# A minibinder interface on a BadM/Rrf2 family regulator

A phenylalanine projects from a helix of the target, a bacterial transcriptional regulator of the BadM/Rrf2 family, with charged side chains on either side of it. A 64-residue minibinder is modelled against this helix and the surface beside it.

Target sequence: MRITTRGRYALRATLALARLSMDGSPVSISRLSEKEQISSVFLEQIFFKLRKAGIVESIRGPGGGFKISQPLDQITIKNVLDAAGEGLVLSPCGNIKKSCSHLNDCISYAIWAEATELVNNFFSSMTLGSIIKKYSAQFDNNIASCKD

Starting binder sequence: QYDYPKPQTPEEQKQFLEGNIPDEFIEDIRNSDKDDADFLFSLGYRAYRGNPEIIRRLEEARKQ

Predicted complex (target, then binder):
Amino acid sequence: MRITTRGRYALRATLALARLSMDGSPVSISRLSEKEQISSVFLEQIFFKLRKAGIVESIRGPGGGFKISQPLDQITIKNVLDAAGEGLVLSPCGNIKKSCSHLNDCISYAIWAEATELVNNFFSSMTLGSIIKKYSAQFDNNIASCKD
Amino acid sequence: QYDYPKPQTPEEQKQFLEGNIPDEFIEDIRNSDKDDADFLFSLGYRAYRGNPEIIRRLEEARKQ
């Protein structure tokens, strides 16, 4: 299993927005599109989802755009991925909606459930603030090494 | 605004399609209130340009 392009771009776009809007100024879609090489249409869809999740807010009018709506240390990587619709489940049976005694007795299901919880807990332990602080030198040099 | 937004390049459209299955995008329209559905329709119209079957499905979803 892998993270989809939407999840990867949502994370990249949100990190770029957080860094570029740290002075409180909104950042336009066109500026983000140029900086991250993500199409404007794709960014509009991503930020629509992030706005519905309360991660970003839109500012209308001239000089408008988007900015982060919460303190950076309160927004986890899991929050961003969830908002983009990236459900991280390692097993086909991990989100079974029906009750089944075979699923409860299946050792394979238990293994995948534990691994899924570890992955989700990992992304919940990382915030936009902690990531920007940890990698500040790379952001200052404007090195976009990941193409996704 | 005064100018029509630039259409996506083929590479930009491919990028969007890799992250957005049409069925999921259409369902987002159906699950949205009127203002959000209108926004998503306008977005999808630009994103799926050149595919009249998808455009038709967007139009149907918007009117629900």
């Amino acid at each position: 299993m892998r993270i989809t392009t939407r999840g990867r771009y949502a994370l990249r776009a949100t990190l770029a927005l957080a860094r570029l809007s740290m002075d409180g100024s909104p950042v336009s879609i066109s500026r983000l599109s140029e900086k991250e090489q993500i199409s404007s249409v794709f960014l509009e869809q991503i930020f629509f989802k992030l706005r519905k999740a309360g991660i970003v807010e839109s500012i209308r009018g001239p000089g408008g755009g988007f900015k982060i709506s919460q303190p950076l240390d309160q927004i986890t990587i899991k929050n961003v991925l969830d908002a983009a619709g990236e459900g991280l489940v390692l097993s086909p049976c991990g989100n079974i909606k029906k009750s089944c005694s075979h699923l409860n007795d299946c050792i394979s299901y238990a293994i995948w459930a534990e691994a899924t919880e570890l992955v989700n807990n990992f992304f919940s332990s990382m915030t936009l603030g902690s990531i920007i602080k940890k990698y500040s030198a790379q952001f200052d040099n404007n090195i976009a090494s990941c193409k996704d | 605004q005064y100018d029509y937004p630039k259409p996506q390049t083929p590479e930009e459209q491919k990028q969007f399609l890799e992250g957005n299955i049409p069925d999921e995008f259409i369902e987002d329209i159906r699950n949205s209130d009127k203002d959000d559905a209108d926004f998503l329709f306008s977005l999808g119209y630009r994103a799926y340009r050149g595919n009249p079957e998808i455009i038709r499905r967007l139009e149907e979803a918007r009117k629900q």

In the starting complex, binder helix 3 covers that phenylalanine, target F48. Binder helix 2 reaches target R6, Q45 and K49, while helix 1 rests on target Y9, S39, V41 and F42. All structures and outcomes here come from computation, not from an assay. Each step makes one or more substitutions in the best binder so far, called the reference.

## The surroundings of target F48

Relative to the reference, D28E makes the design a far poorer predicted binder. Binder D28, in helix 2, forms a salt bridge with target K49. Glutamate keeps the charge and adds one methylene, yet the variant cannot be placed reliably on the target, so the cause is unclear. The starting design remains the reference.

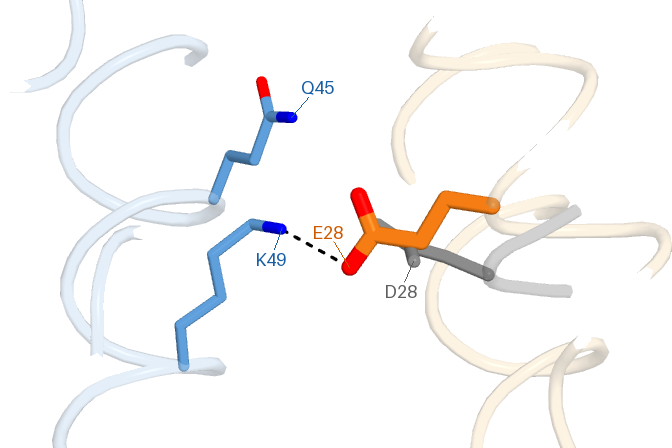
D28E beside target Q45 and K49, with the old side chain gray, the new one orange and target residues blue. Only one of the repeated predictions is pictured each time, with dashes for its possible hydrogen bonds; a bond that most other predictions lack is treated as absent in the text.

With F39I, the binder is expected to hold the target much less avidly. Binder F39, in helix 3, lies against target F48. A smaller, β-branched isoleucine probably cannot reproduce this contact between aromatic rings. No dependable complex emerges, and F39 stays.

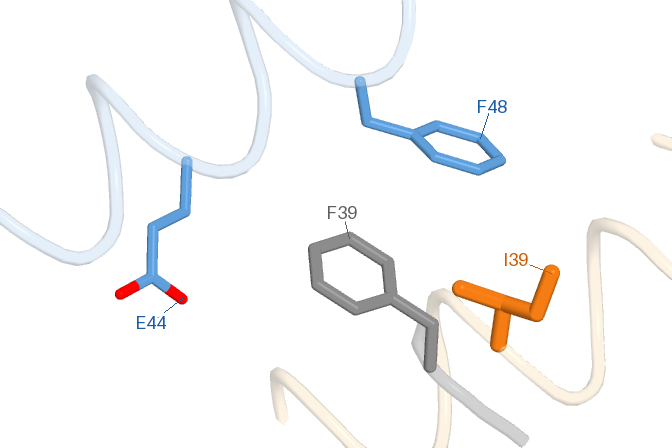
F39I near target E44 and F48.

For D36E, predicted binding drops steeply. Binder D36, in helix 3, touches target F48 and forms salt bridges with target R51 and K52. A longer side chain may carry the carboxylate out of register with them, although the variant's position is too uncertain to confirm this. The substitution is discarded.

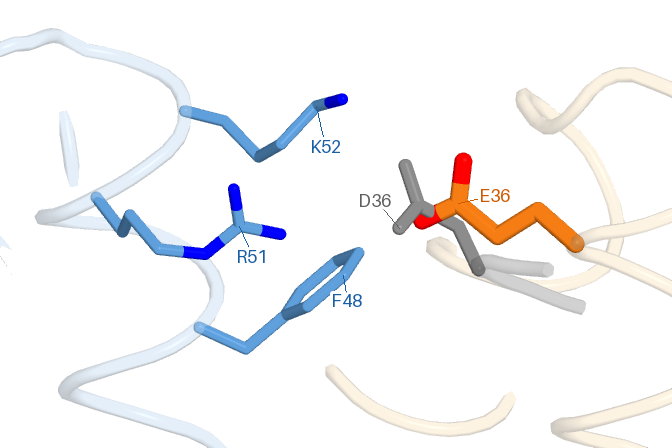
D36E, laid onto the earlier design's pose, with target F48, R51 and K52.

Against the reference, F25M with D28E gives a far weaker binder in the prediction. In binder helix 2, F25 rests on target Q45 and D28 pairs with target K49; the variant has no well-defined placement. Because D28E alone is already costly, the effect of methionine cannot be separated out. Neither is kept.

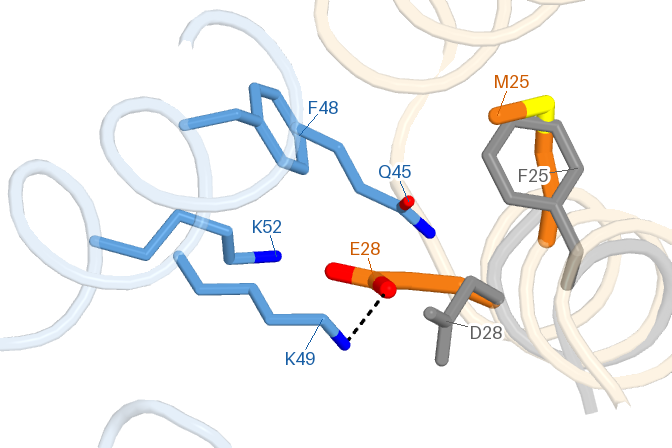
F25M and D28E with target Q45, F48, K49 and K52.

## Binder helix 1 and the following loop

With F16I, the modelled binder may well bind less avidly. Binder F16, in helix 1, sits on a hydrophobic patch formed by target V41 and F42. Isoleucine plausibly covers less of it than a ring does, but the new contacts are unresolved. The reference is unchanged.

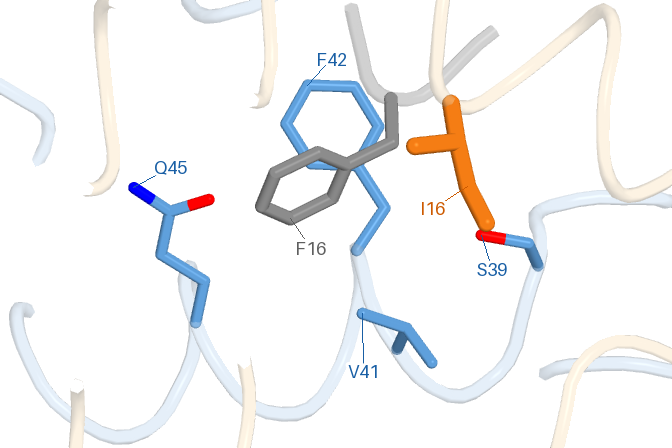
F16I facing target S39, V41, F42 and Q45.

For G19M with N20P, computed binding goes down. The backbone of binder G19, at the end of helix 1, hydrogen-bonds to target R6, and binder N20, in the loop, to target Q45. Methionine adds bulk, while proline removes the side-chain amide and restricts the backbone. Either could explain why the variant settles in no clear position, and both are dropped.

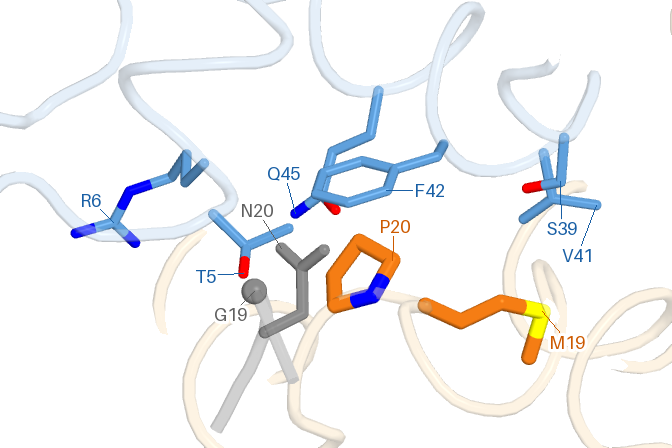
G19M and N20P among target T5, R6, S39, V41, F42 and Q45.

## The binder's loops and first two helices

Relative to the reference, Y4R with D28E makes the design a better predicted binder. Binder position 4, in the N-terminal loop, makes no lasting contact with the target as either residue. Binder E28 retains the salt bridge to target K49, while binder E24 loses its bridge to target R6. The contrast with D28E alone suggests that R4 changes how glutamate is tolerated, but the contacts do not explain the gain. This variant becomes the reference.

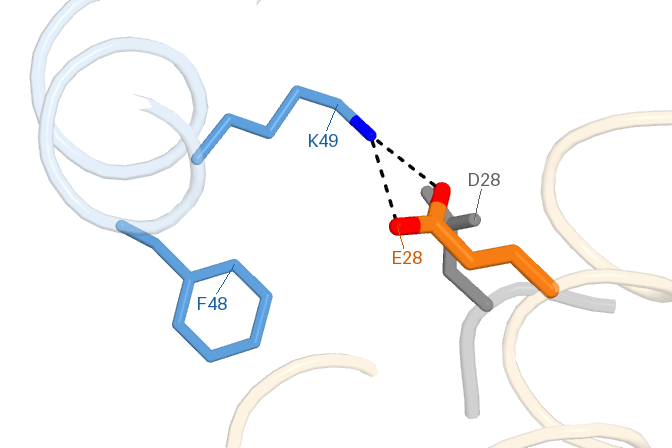
D28E beside target F48 and K49.

With F16W and E18D, the binder is predicted to bind far less avidly. In helix 1 of the new reference, binder F16 contacts target V41, F42 and Q45, and binder E18 leans on target T5. The step enlarges one side chain and shortens the other, and without a trustworthy complex neither can be singled out. Both are set aside.

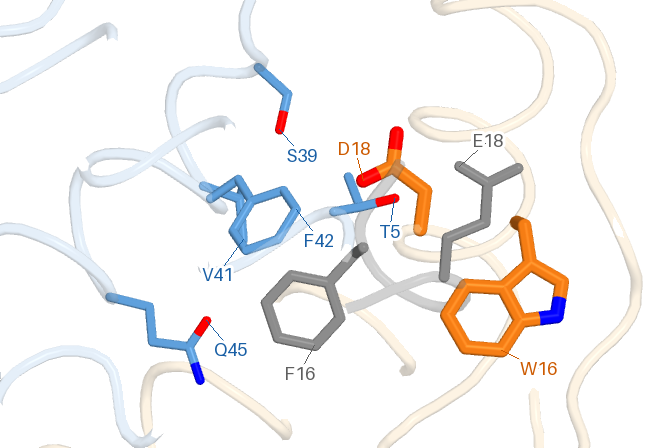
F16W and E18D, laid onto the earlier design's pose, with target T5, S39, V41, F42 and Q45.

For I21L, predicted binding rises sharply. Neither residue at this binder position, in the loop between helices 1 and 2, touches the target consistently. Elsewhere, binder Q8 gains packing against target S39, while binder Q15 loses its packing on target Y9 and its hydrogen bonds to the backbone of target Q37 and S39. The benefit is presumably indirect, perhaps because the loop sits differently without a β-branched residue. L21 is carried into the new reference.

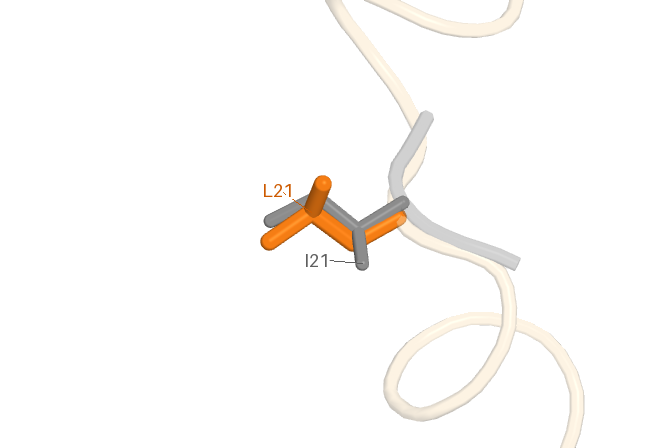
I21L, with no target residue close enough to be drawn.

Compared with that reference, Q8L yields a much poorer modelled binder. Binder Q8, in the loop before helix 1, hydrogen-bonds to target S39 and lies against both S39 and target V41. Leucine's side chain cannot form that bond, which may be why the variant finds no definite position. Q8 is retained.

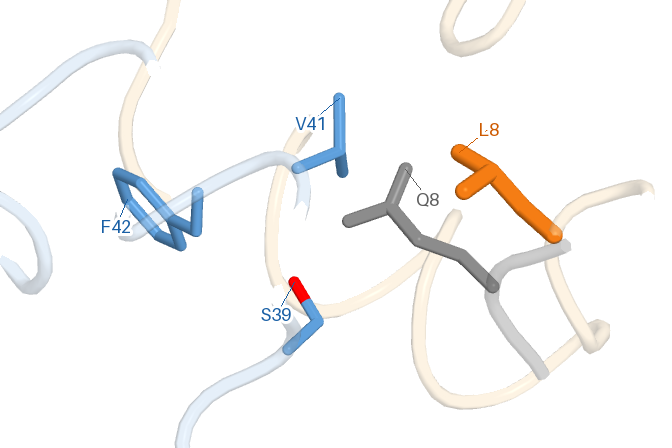
Q8L near target S39, V41 and F42.

With N20E, much weaker binding is expected. Binder N20 now links target R6 and Q45 through hydrogen bonds. Glutamate might seem suited to an arginine, but it is longer and its carboxylate cannot donate a hydrogen bond. Either difference could matter, as the variant's arrangement is uncertain. N20 stays.

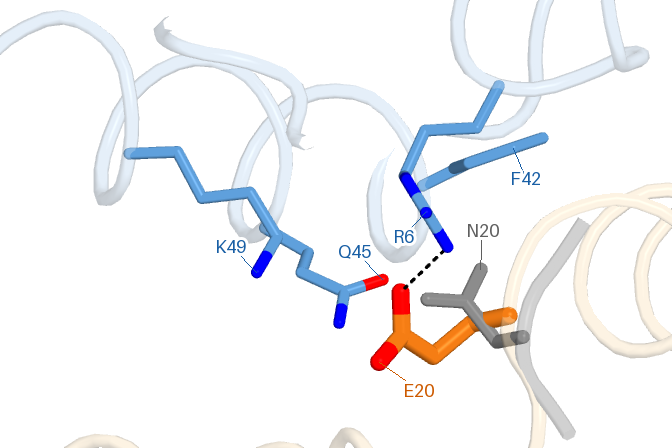
N20E with target R6, F42, Q45 and K49.

## Binder helices 1 and 3, from target T5 to F48

For Q15M with L43V, computed binding stays about level. In helix 1, binder Q15 only grazes target T5, Y9 and F42, whereas M15 rests on Y9 and makes a backbone hydrogen bond to T5. In helix 3, binder L43 sits against target V41 and Q45, which the shorter V43 scarcely reaches. Binder G19 also gains a backbone hydrogen bond to target T5, and binder R46 gains contact with target V41. Gains and losses may cancel, and the reference is unchanged.

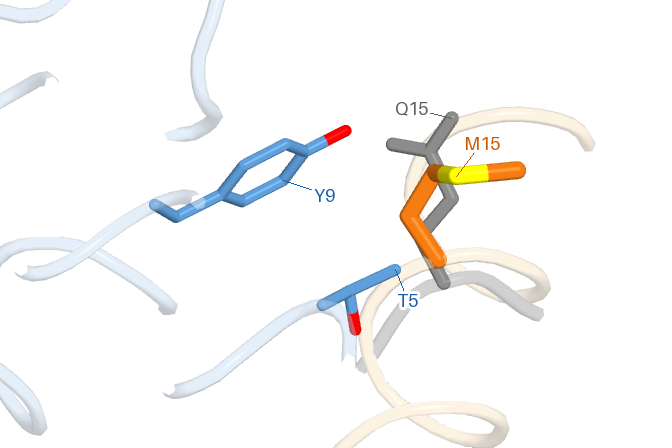
Q15M beside target T5 and Y9.

Relative to the reference, which now includes L21, F16W with E18D again makes a far poorer predicted binder. Binder W16 contacts target V41 as well as the target F42 and Q45 that F16 touches. Binder E18 hydrogen-bonds to the side chain and backbone of target T5, whereas D18 only brushes target R2 and T5. Binder N20 loses its bond to target R6, although binder Q15 regains packing on target Y9. The added packing apparently fails to offset the lost polar contacts, and the pair is discarded.

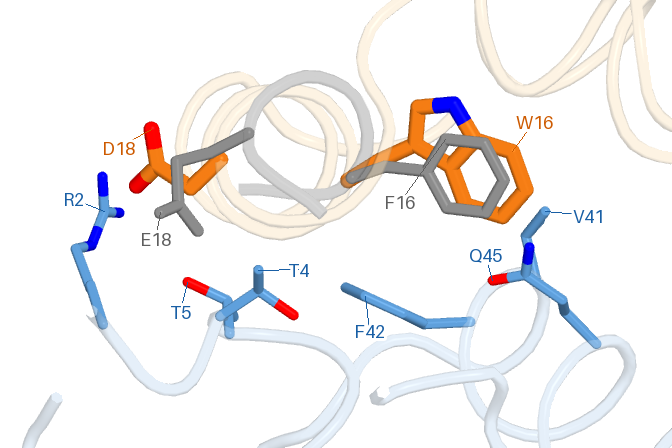
F16W and E18D with target R2, T4, T5, V41, F42 and Q45.

With F16W alone, the binder is expected to bind far less avidly. The packing of binder F16 on target F42 and Q45 gives way to an ill-defined complex. Tryptophan is therefore sufficient for a large loss. Since isoleucine also fares worse, the patch seems to suit the particular size and shape of phenylalanine, which stays.

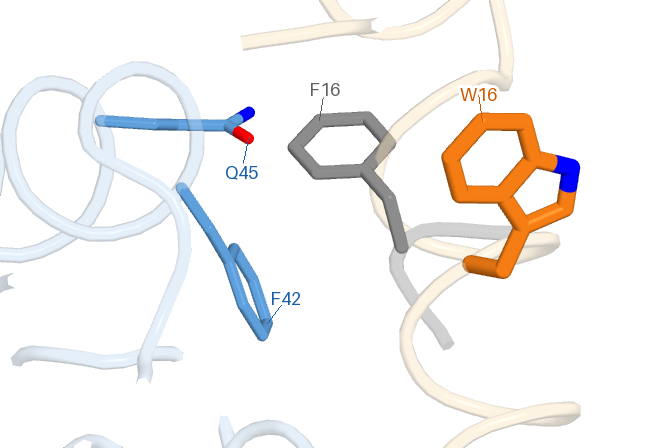
F16W against target F42 and Q45.

For E12Q with L43F, modelled binding falls a long way. Binder E12, in helix 1, touches target S39, and binder L43 meets target V41 and Q45. The lost charge or the bulkier ring could be responsible, but the variant cannot be positioned well enough to tell. Neither substitution is adopted.

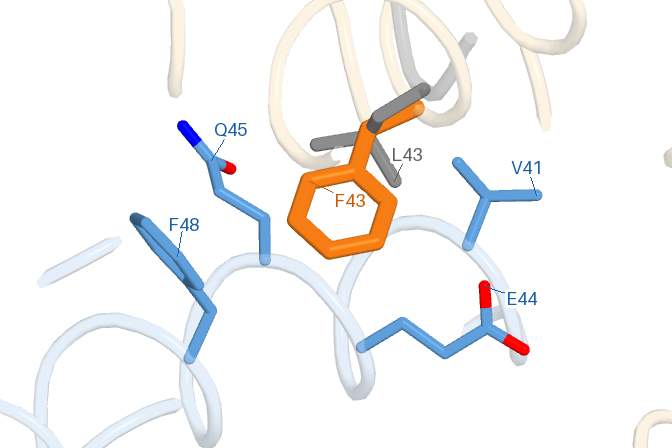
L43F among target V41, E44, Q45 and F48.

Against the reference, F16I with L40F gives a much weaker predicted binder. The step removes the ring facing target F42 and Q45 and adds one in helix 3, where binder L40 meets target F48. The resulting contacts are uncertain. F16I is unfavorable alone in the starting design, so the share due to L40F is unknown. Both are dropped.

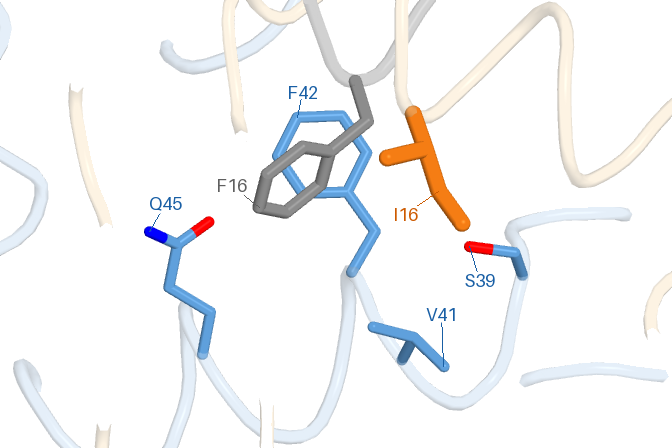
F16I with target S39, V41, F42 and Q45.

With E18S, the modelled binder may well bind much less avidly. Serine still hydrogen-bonds to target T5 but lacks the bond that binder E18 makes to its backbone. Binder Q15 recovers its contacts with target Y9 and the backbone of target Q37 and S39, while binder Q8 loses its packing on target S39, reversing the shifts seen with I21L. Aspartate also misses the target T5 backbone, suggesting that glutamate's reach matters. E18 is kept.

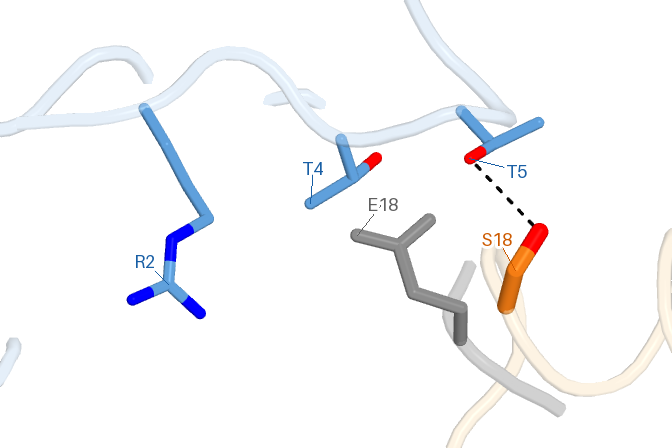
E18S near target R2, T4 and T5.

## The interface as a whole

The best design carries Y4R, I21L and D28E. Its interface is modelled with confidence, and it is predicted to bind far better than the starting design.

Final binder sequence: QYDRPKPQTPEEQKQFLEGNLPDEFIEEIRNSDKDDADFLFSLGYRAYRGNPEIIRRLEEARKQ

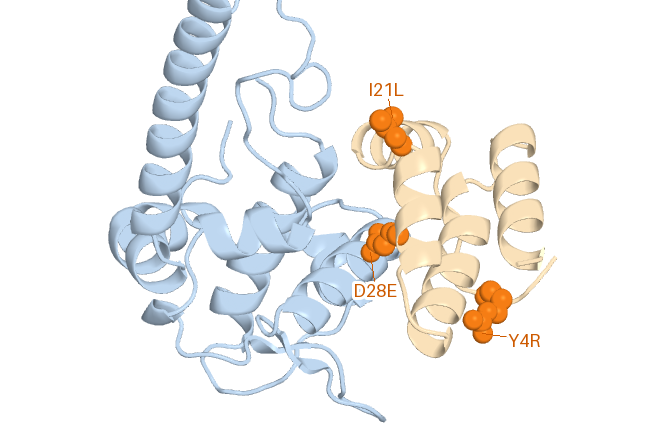
The whole final complex, with the target pale blue, the binder pale orange and the side chains that differ from the start as orange spheres.

The predictions favor a binder that fits closely sized hydrophobic side chains along the target helix from V41 to F48. Binder F16 covers target F42 and Q45, binder L43 meets target V41 and Q45, and binder F39 and L40 lie against target F48. Around these they favor complementary charges: binder E28 with target K49, binder D36 with target K52, and binder R46 with target E44. Hydrogen bonds complete the site, from binder Q8 to target S39, binder E18 to target T5, the binder G19 backbone to target R6, and binder N20 to target R6 and Q45.

On the binder, the predictions disfavor isoleucine at 16 or 39, tryptophan at 16, leucine at 8, serine at 18, and glutamate at 20 or 36. Glutamate at 28 is favored only in designs that also carry R4. They also favor leucine at 21, so positions with no steady contact of their own deserve attention alongside those that carry the interface.